Biochemist: A tryptophan sits between two methionines on a strand of our target, a bacterial VOC domain-containing protein. What does a 77-residue minibinder need in order to settle there?

The target sequence: MSRQVFINLPIKNMARSQAFFKGLGFAFNPQFTNEQGACMVISENHSYAMLLVESFFQGFTKKPIADATKTTEVLVCLSCASRAEVDELVKKALAAGGTAPNPPQDHGFMYAHGFTDLDGHVWELMWMDPNAAPPQA

The starting binder: SIPEAQLRYLLNKLKKDPNFNFSFFGLYFAMLEEKPGVDFKKLKEIVDEYKKTAKYKYQFDFVRDQLQAIEEKKKAQ

The predicted pose of the binder on its target:
Amino acid sequence: MSRQVFINLPIKNMARSQAFFKGLGFAFNPQFTNEQGACMVISENHSYAMLLVESFFQGFTKKPIADATKTTEVLVCLSCASRAEVDELVKKALAAGGTAPNPPQDHGFMYAHGFTDLDGHVWELMWMDPNAAPPQA
Amino acid sequence: SIPEAQLRYLLNKLKKDPNFNFSFFGLYFAMLEEKPGVDFKKLKEIVDEYKKTAKYKYQFDFVRDQLQAIEEKKKAQ
Repeated sequence: MSRQVFINLPIKNMARSQAFFKGLGFAFNPQFTNEQGACMVISENHSYAMLLVESFFQGFTKKPIADATKTTEVLVCLSCASRAEVDELVKKALAAGGTAPNPPQDHGFMYAHGFTDLDGHVWELMWMDPNAAPPQA
Repeated sequence: SIPEAQLRYLLNKLKKDPNFNFSFFGLYFAMLEEKPGVDFKKLKEIVDEYKKTAKYKYQFDFVRDQLQAIEEKKKAQ
């Protein structure tokens, strides 16, 4: 089995966060999801985002939990299957109450956009056409 | 080739703006891992070419090191 990654992110409200990410189409592993922590599947058997309510998250560290609405410490970048999927996820994030403060970055063969979730975490979404030439300089 | 043209584009962006979104290089590297027939020698030569006039040469050294690591990984498969 290849190494897996579990990214733990602090959240303020479990029901709100689950509704947000389910609205974007993400699945949760019910076996590892409860009122204190939710296991959001990024890529089955490879990568997961663990959404932990702050009171539970604090139990794992003596340091203060960073406030992602005021500072940026991490960017989570997800590859998408198409330009349309990038745009659709951002649209759904906005509809669910997230924000998209930056415009999309369109380089023709590469396309990126992003959103900020309800706890201030930054999510980047990128797509690449491996067979397209870049635009003329 | 297409991968060579794509790399030239990305390196030109990085040279003009050292704060260019480096995640684009990450996506490019991931594509190279899956793409057969990549001429890694040529790609490394392209990086060396752009490095000659780059202000922040360490960024180009990082790109070159990633290309080398991908090449070695694919040879081991």

Structural biologist: That tryptophan is W127, and the site spans neighboring strands and loops. Every structure and effect here is computed, from comparing predicted interfaces, rather than measured. Mutations are always in the binder, and each trial is judged against the running best.

Biochemist: Take L10M/F24Y/Y50A/L67I. L10 touches the target's F109 and M110, F24 lies against its Q105, H107, M110, A112 and M126, and the others make no steady contact. Is this a weaker or stronger partner?

Structural biologist: Apparently neither, in the prediction, so the start remains the running best. M10 reaches the target's M128, but Y24 loses Q105, and binder S23 loses its hydrogen bond to E124. Gains and losses may cancel.

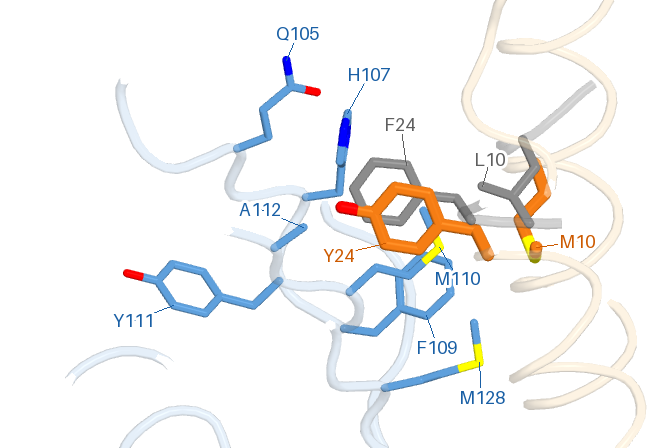
F24Y and L10M near target H107, F109, M110 and M128, with old side chains gray, new ones orange and target residues blue. These views use one predicted model apiece and draw its polar contacts as dashes; only those that persist from model to model count as bonds in the text.

Biochemist: Assume Q6I/S23M were introduced. Q6 rests on the target's F109 and hydrogen-bonds to the backbone of P130 and A132; S23 bonds to E124 and touches M126. Is binding predicted to drop?

Structural biologist: Yes, and no reliable binding arrangement emerges. Neither replacement can make those side-chain hydrogen bonds, which may be why.

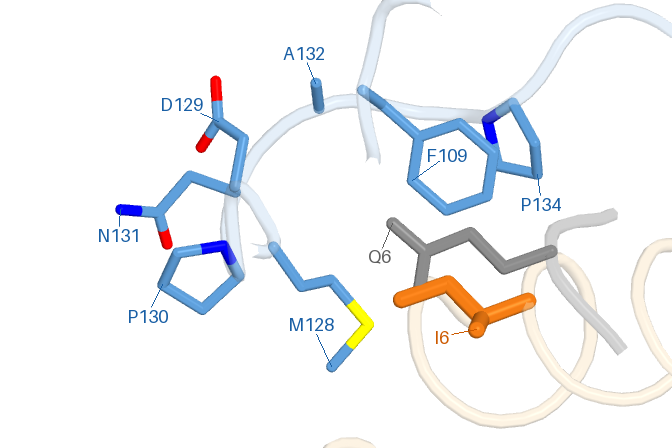
Q6I beside target F109, P130 and A132.

Biochemist: N21 hydrogen-bonds to the target's E124, and L27 covers its M126, W127 and M128. Does binding survive N21Q/L27K intact?

Structural biologist: No, it is predicted to weaken, and the binder's placement becomes uncertain. A charge against that greasy strand is a plausible cause, though N21Q could contribute.

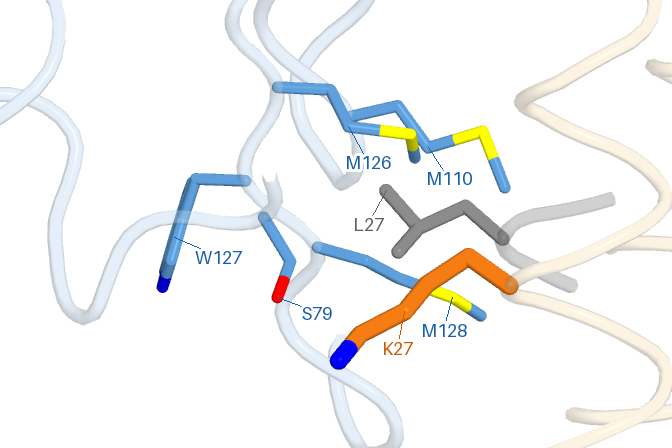
L27K with target M126, W127 and M128.

Biochemist: Q6R/S23K replaces the same residues that bond to the target's loop backbone and E124. Weaker or stronger?

Structural biologist: Weaker, the model suggests, with no trustworthy complex. Long, charged side chains may fit poorly here, but we cannot separate their effects.

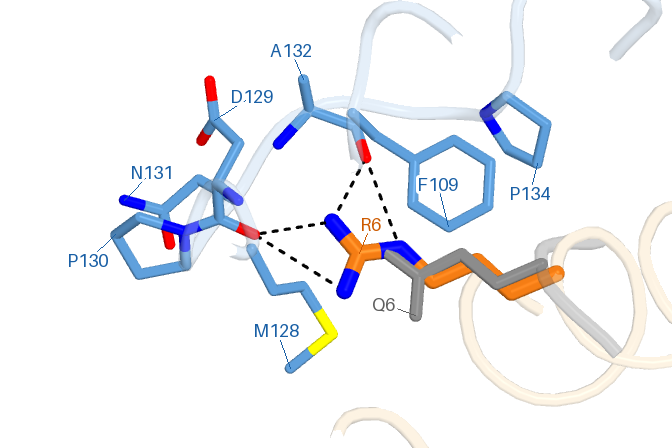
Q6R near target F109, P130 and A132.

Biochemist: Suppose we make K13E/S23Y. K13 only grazes the target's H107, while S23 meets E124 and M126. Should binding drop?

Structural biologist: No, it is predicted to stay level. E13 rests against H107, and Y23 lies across the target's C77, E124 and M126, perhaps offsetting the hydrogen bonds that binder positions 21 and 23 lose. So position 23 can take bulk. The start stays.

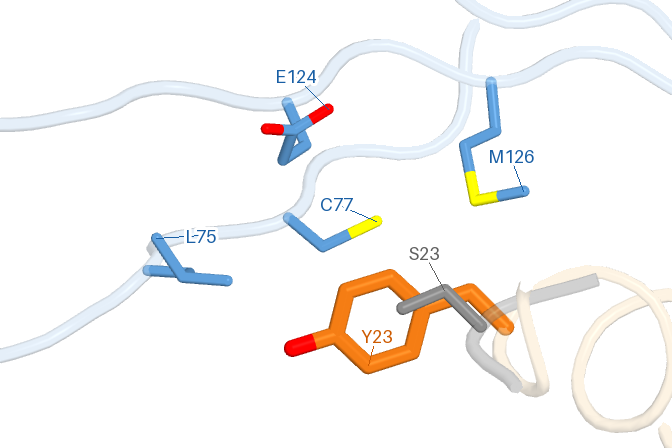
S23Y among target L75, C77, E124 and M126.

Biochemist: Neither A30 nor Q68 contacts the target steadily. Does binding survive A30E/Q68E?

Structural biologist: Yes, intact by prediction, though with no gain to carry forward. Both glutamates stay off the interface, and binder S23 loses its bond to E124 at no evident cost.

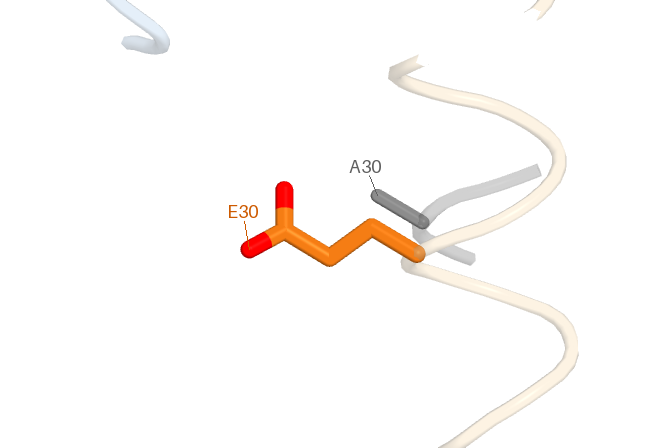
A30E, with no target residue near enough to draw.

Biochemist: Now Y9L/S23T/F24Y/M31L. Y9 hydrogen-bonds to the target's H107 and touches F109, P134 and P135; M31 meets M128 and P130; S23 and F24 flank M126. Weaker or stronger?

Structural biologist: Much weaker, it is predicted, with no dependable placement. F24Y was tolerated earlier, so I suspect the others, particularly losing Y9's broad ring, but nothing isolates it.

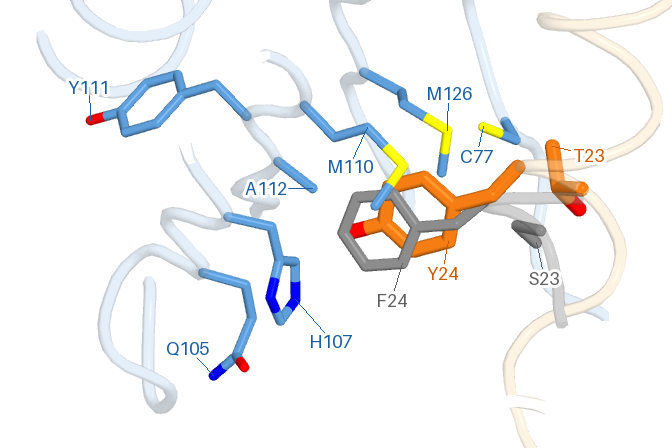
F24Y and S23T near target C77, H107, M110 and M126.

Biochemist: Assume L10M/F24W, where the leucine touches the target's F109 and M110 and the phenylalanine spans H107 to M126. Is binding predicted to drop?

Structural biologist: No, it is predicted to rise, making this the running best. W24 leaves Q105 and H107 for the target's Y111 and M128, keeping M110, A112 and M126, while M10 adds M128. L10M gave no net gain in the trial with Y24, so the larger indole, lying against the methionines, is the likelier contributor.

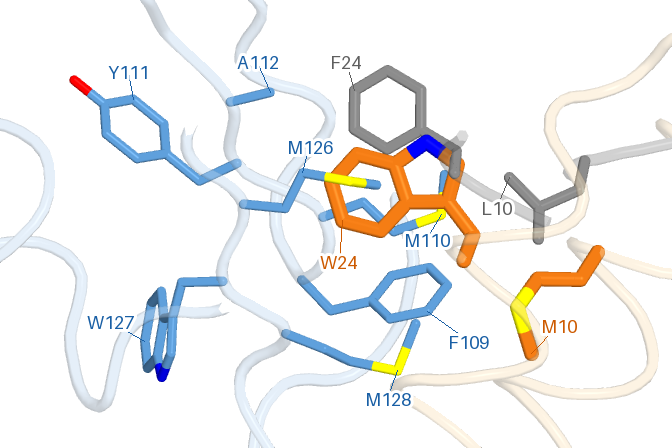
F24W and L10M against target M110, Y111, A112, M126 and M128.

Biochemist: In that design N21 just brushes the target's M126, and S23 rests on it. Does binding survive N21R/S23Q?

Structural biologist: Yes, and the prediction improves, so both join the running best. R21 forms a salt bridge with the target's E124, and Q23 keeps the M126 contact. Pairing opposite charges beside the hydrophobic patch probably helps, although the mutations came together.

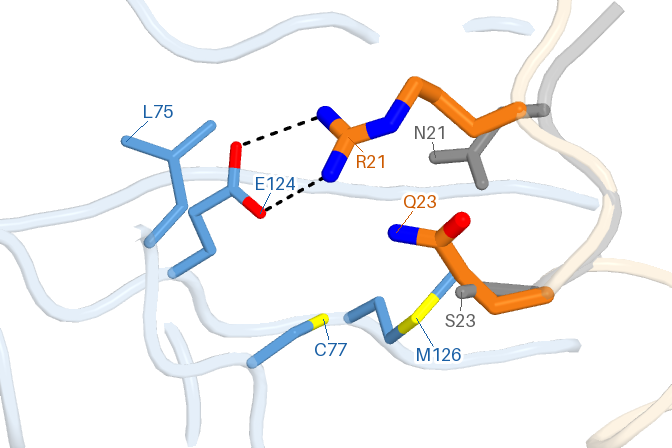
S23Q and N21R near target C77, E124 and M126.

Biochemist: K13 and I70 have no steady target contact now. Is K13L/I70V a weaker or stronger partner?

Structural biologist: Neither, as modelled. L13 only skims the target's M110, probably too lightly to matter, and V70 stays away. The running best is unchanged.

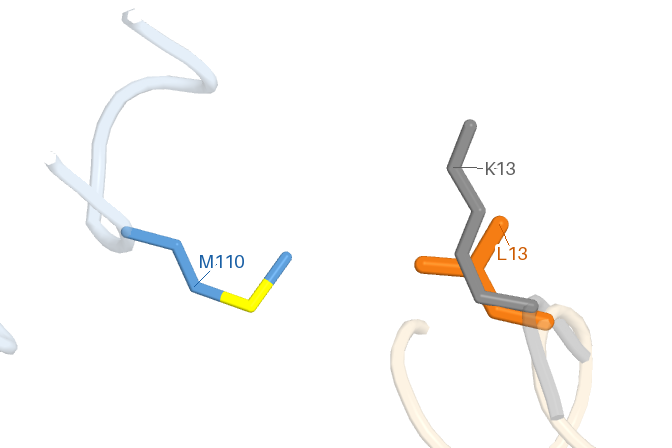
K13L near target M110.

Biochemist: F20 leans on the target's M110, and K35 hydrogen-bonds to N131 and the backbone of P130. With F20N/K35R, is binding expected to drop?

Structural biologist: Yes, it is predicted to drop. R35 keeps the lysine's bonds, whereas N20 no longer holds M110. That points to the missing ring, which suits a methionine better than a small amide does.

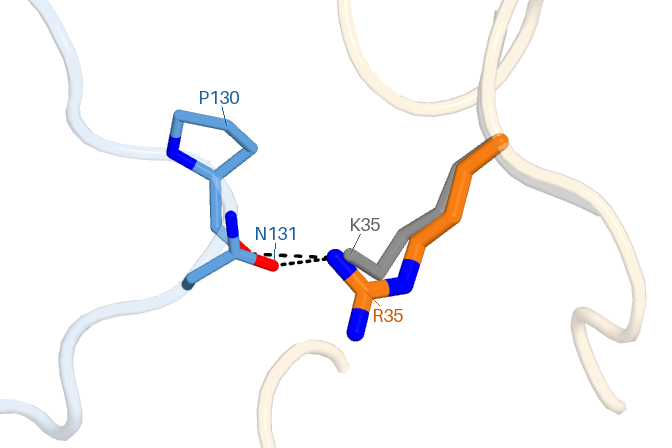
K35R beside target P130 and N131.

Biochemist: Q23 touches the target's M126, and W24 covers M110, Y111, A112 and M126. Does binding survive Q23S/W24Y?

Structural biologist: No, predicted binding weakens sharply. S23 merely grazes the target's C77 and M126, and Y24 gains a hydrogen bond to Q105 but loses Y111. The new bond seems a poor exchange for close packing, and either mutation may bear part of the cost.

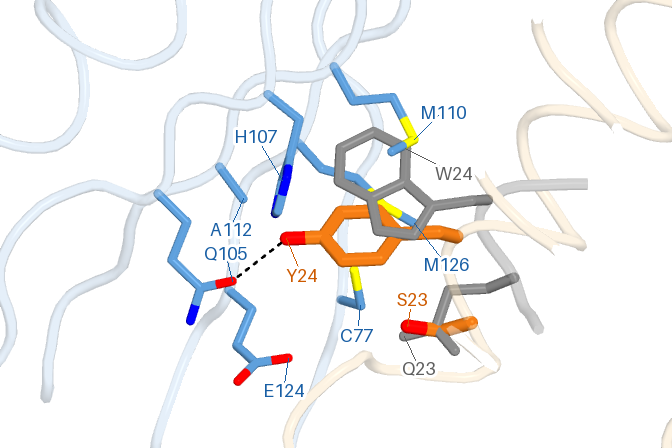
W24Y and Q23S with target Q105, M110, A112 and M126.

Biochemist: I2 sits against the target's N131 and A132, and M31 against M128 and P130. Is I2L/M31I weaker or stronger?

Structural biologist: About equal in the prediction, so it is not kept. Both hold their contacts and L2 adds A133, though binder K35 loses its hydrogen bonds. These positions seem to accept similar hydrophobic side chains.

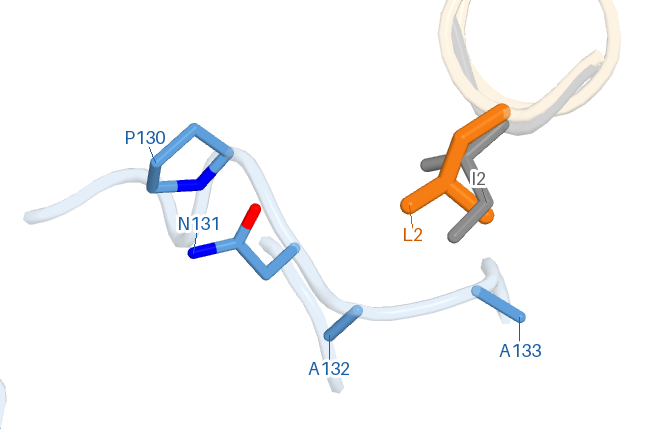
I2L along target N131, A132 and A133.

Biochemist: Assume I2H/Q6F. I2 lies along that same target loop, and Q6 touches F109 while now bonding to the backbone of D129 and A132. Is binding predicted to drop?

Structural biologist: Yes, steeply. H2 bonds to the target backbone at N131 and A132, and F6 makes broad contact, from F109 to P134. But the glutamine's bonds vanish, as do K35's, and binder M10 loses F109. The ring may cover backbone groups without satisfying them.

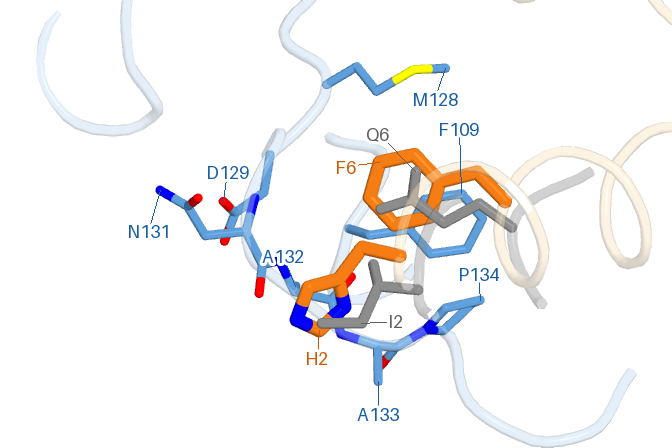
Q6F and I2H near target F109, D129, N131 and A132.

Biochemist: K13L/F22L/Y56E/L67I changes residues without steady target contacts. Does binding survive intact?

Structural biologist: Yes, and it is predicted to improve; all four enter the running best. L13 brushes the target's H107 and M110, and binder W24 now reaches W127, but the other mutated positions stay off the interface. These contacts don't really explain the gain, and K13L and L67I each appeared earlier in trials that stayed level.

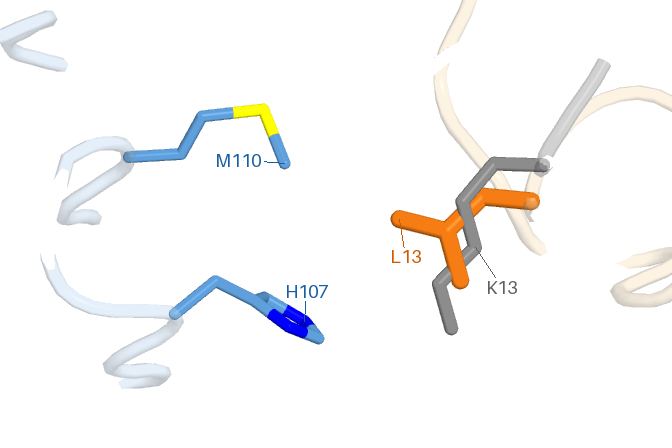
K13L near target H107 and M110.

Biochemist: A30 and Q59 also lack steady contacts. Is A30D/Q59L a weaker or stronger partner?

Structural biologist: Neither, the prediction says. Both remain clear of the target, which probably explains it, and the running best stands.

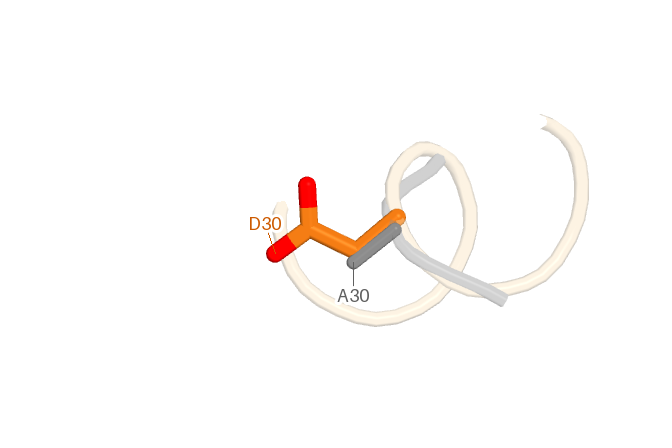
A30D, with no target residue within drawing range.

Biochemist: Consider Q6L/Y28F. Q6 touches the target's F109 and bonds to the backbone of D129 and A132; Y28 rests on M128. Should binding drop?

Structural biologist: Yes, the predicted drop is large. F28 still meets M128 and L6 still meets F109, but the backbone bonds are gone, and binder Y9, M10 and L27 lose P135, F109 and S79 respectively. Every trial replacing Q6 fared worse, always with a second mutation, so I infer that its amide anchors the target loop.

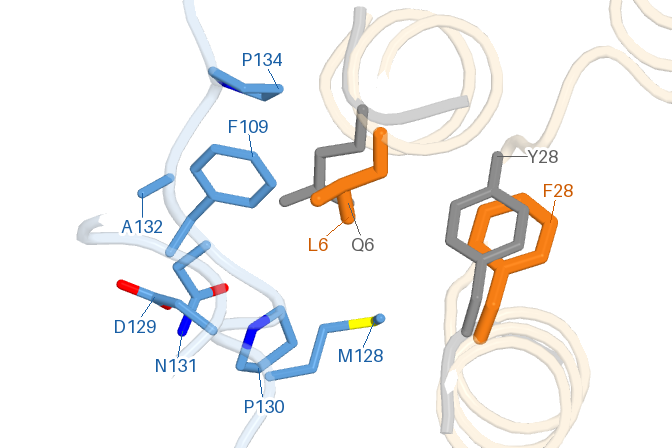
Q6L and Y28F with target F109, M128, D129 and A132.

Biochemist: Which design comes out best overall?

Structural biologist: The one carrying L10M/K13L/N21R/F22L/S23Q/F24W/Y56E/L67I. Its modelled interface is confident, and it is predicted to bind far better than the start.

Its sequence: SIPEAQLRYMLNLLKKDPNFRLQWFGLYFAMLEEKPGVDFKKLKEIVDEYKKTAKEKYQFDFVRDQIQAIEEKKKAQ

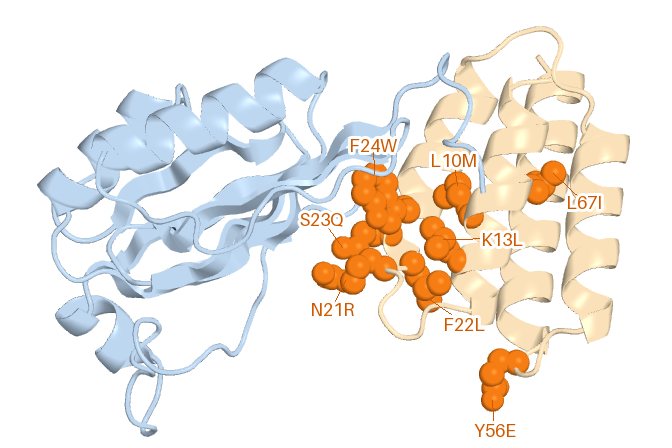
The final complex, with the target pale blue, the binder pale orange and side chains that differ from the start as orange spheres.

Biochemist: So what does this target want from a binder?

Structural biologist: The predictions favor a hydrophobic center: tryptophan at binder position 24, supported by M10, F20, L27 and Y28, over the target's M110, M126, W127 and M128. Around it they favor glutamine at 6 for the backbone of D129 and A132, tyrosine at 9 for H107, F109 and the prolines, and arginine at 21 for E124, with glutamine at 23 against M126. Binder positions 2 and 31 tolerate similar aliphatic side chains, and either lysine or arginine at 35 can bond to N131.

They argue against replacing Q6, putting a charge at 27, or shrinking the rings at 9, 20 and 24, although each of those warnings comes from combined mutations. Extra contacts seem to count for little when the target loop's backbone loses its glutamine partner.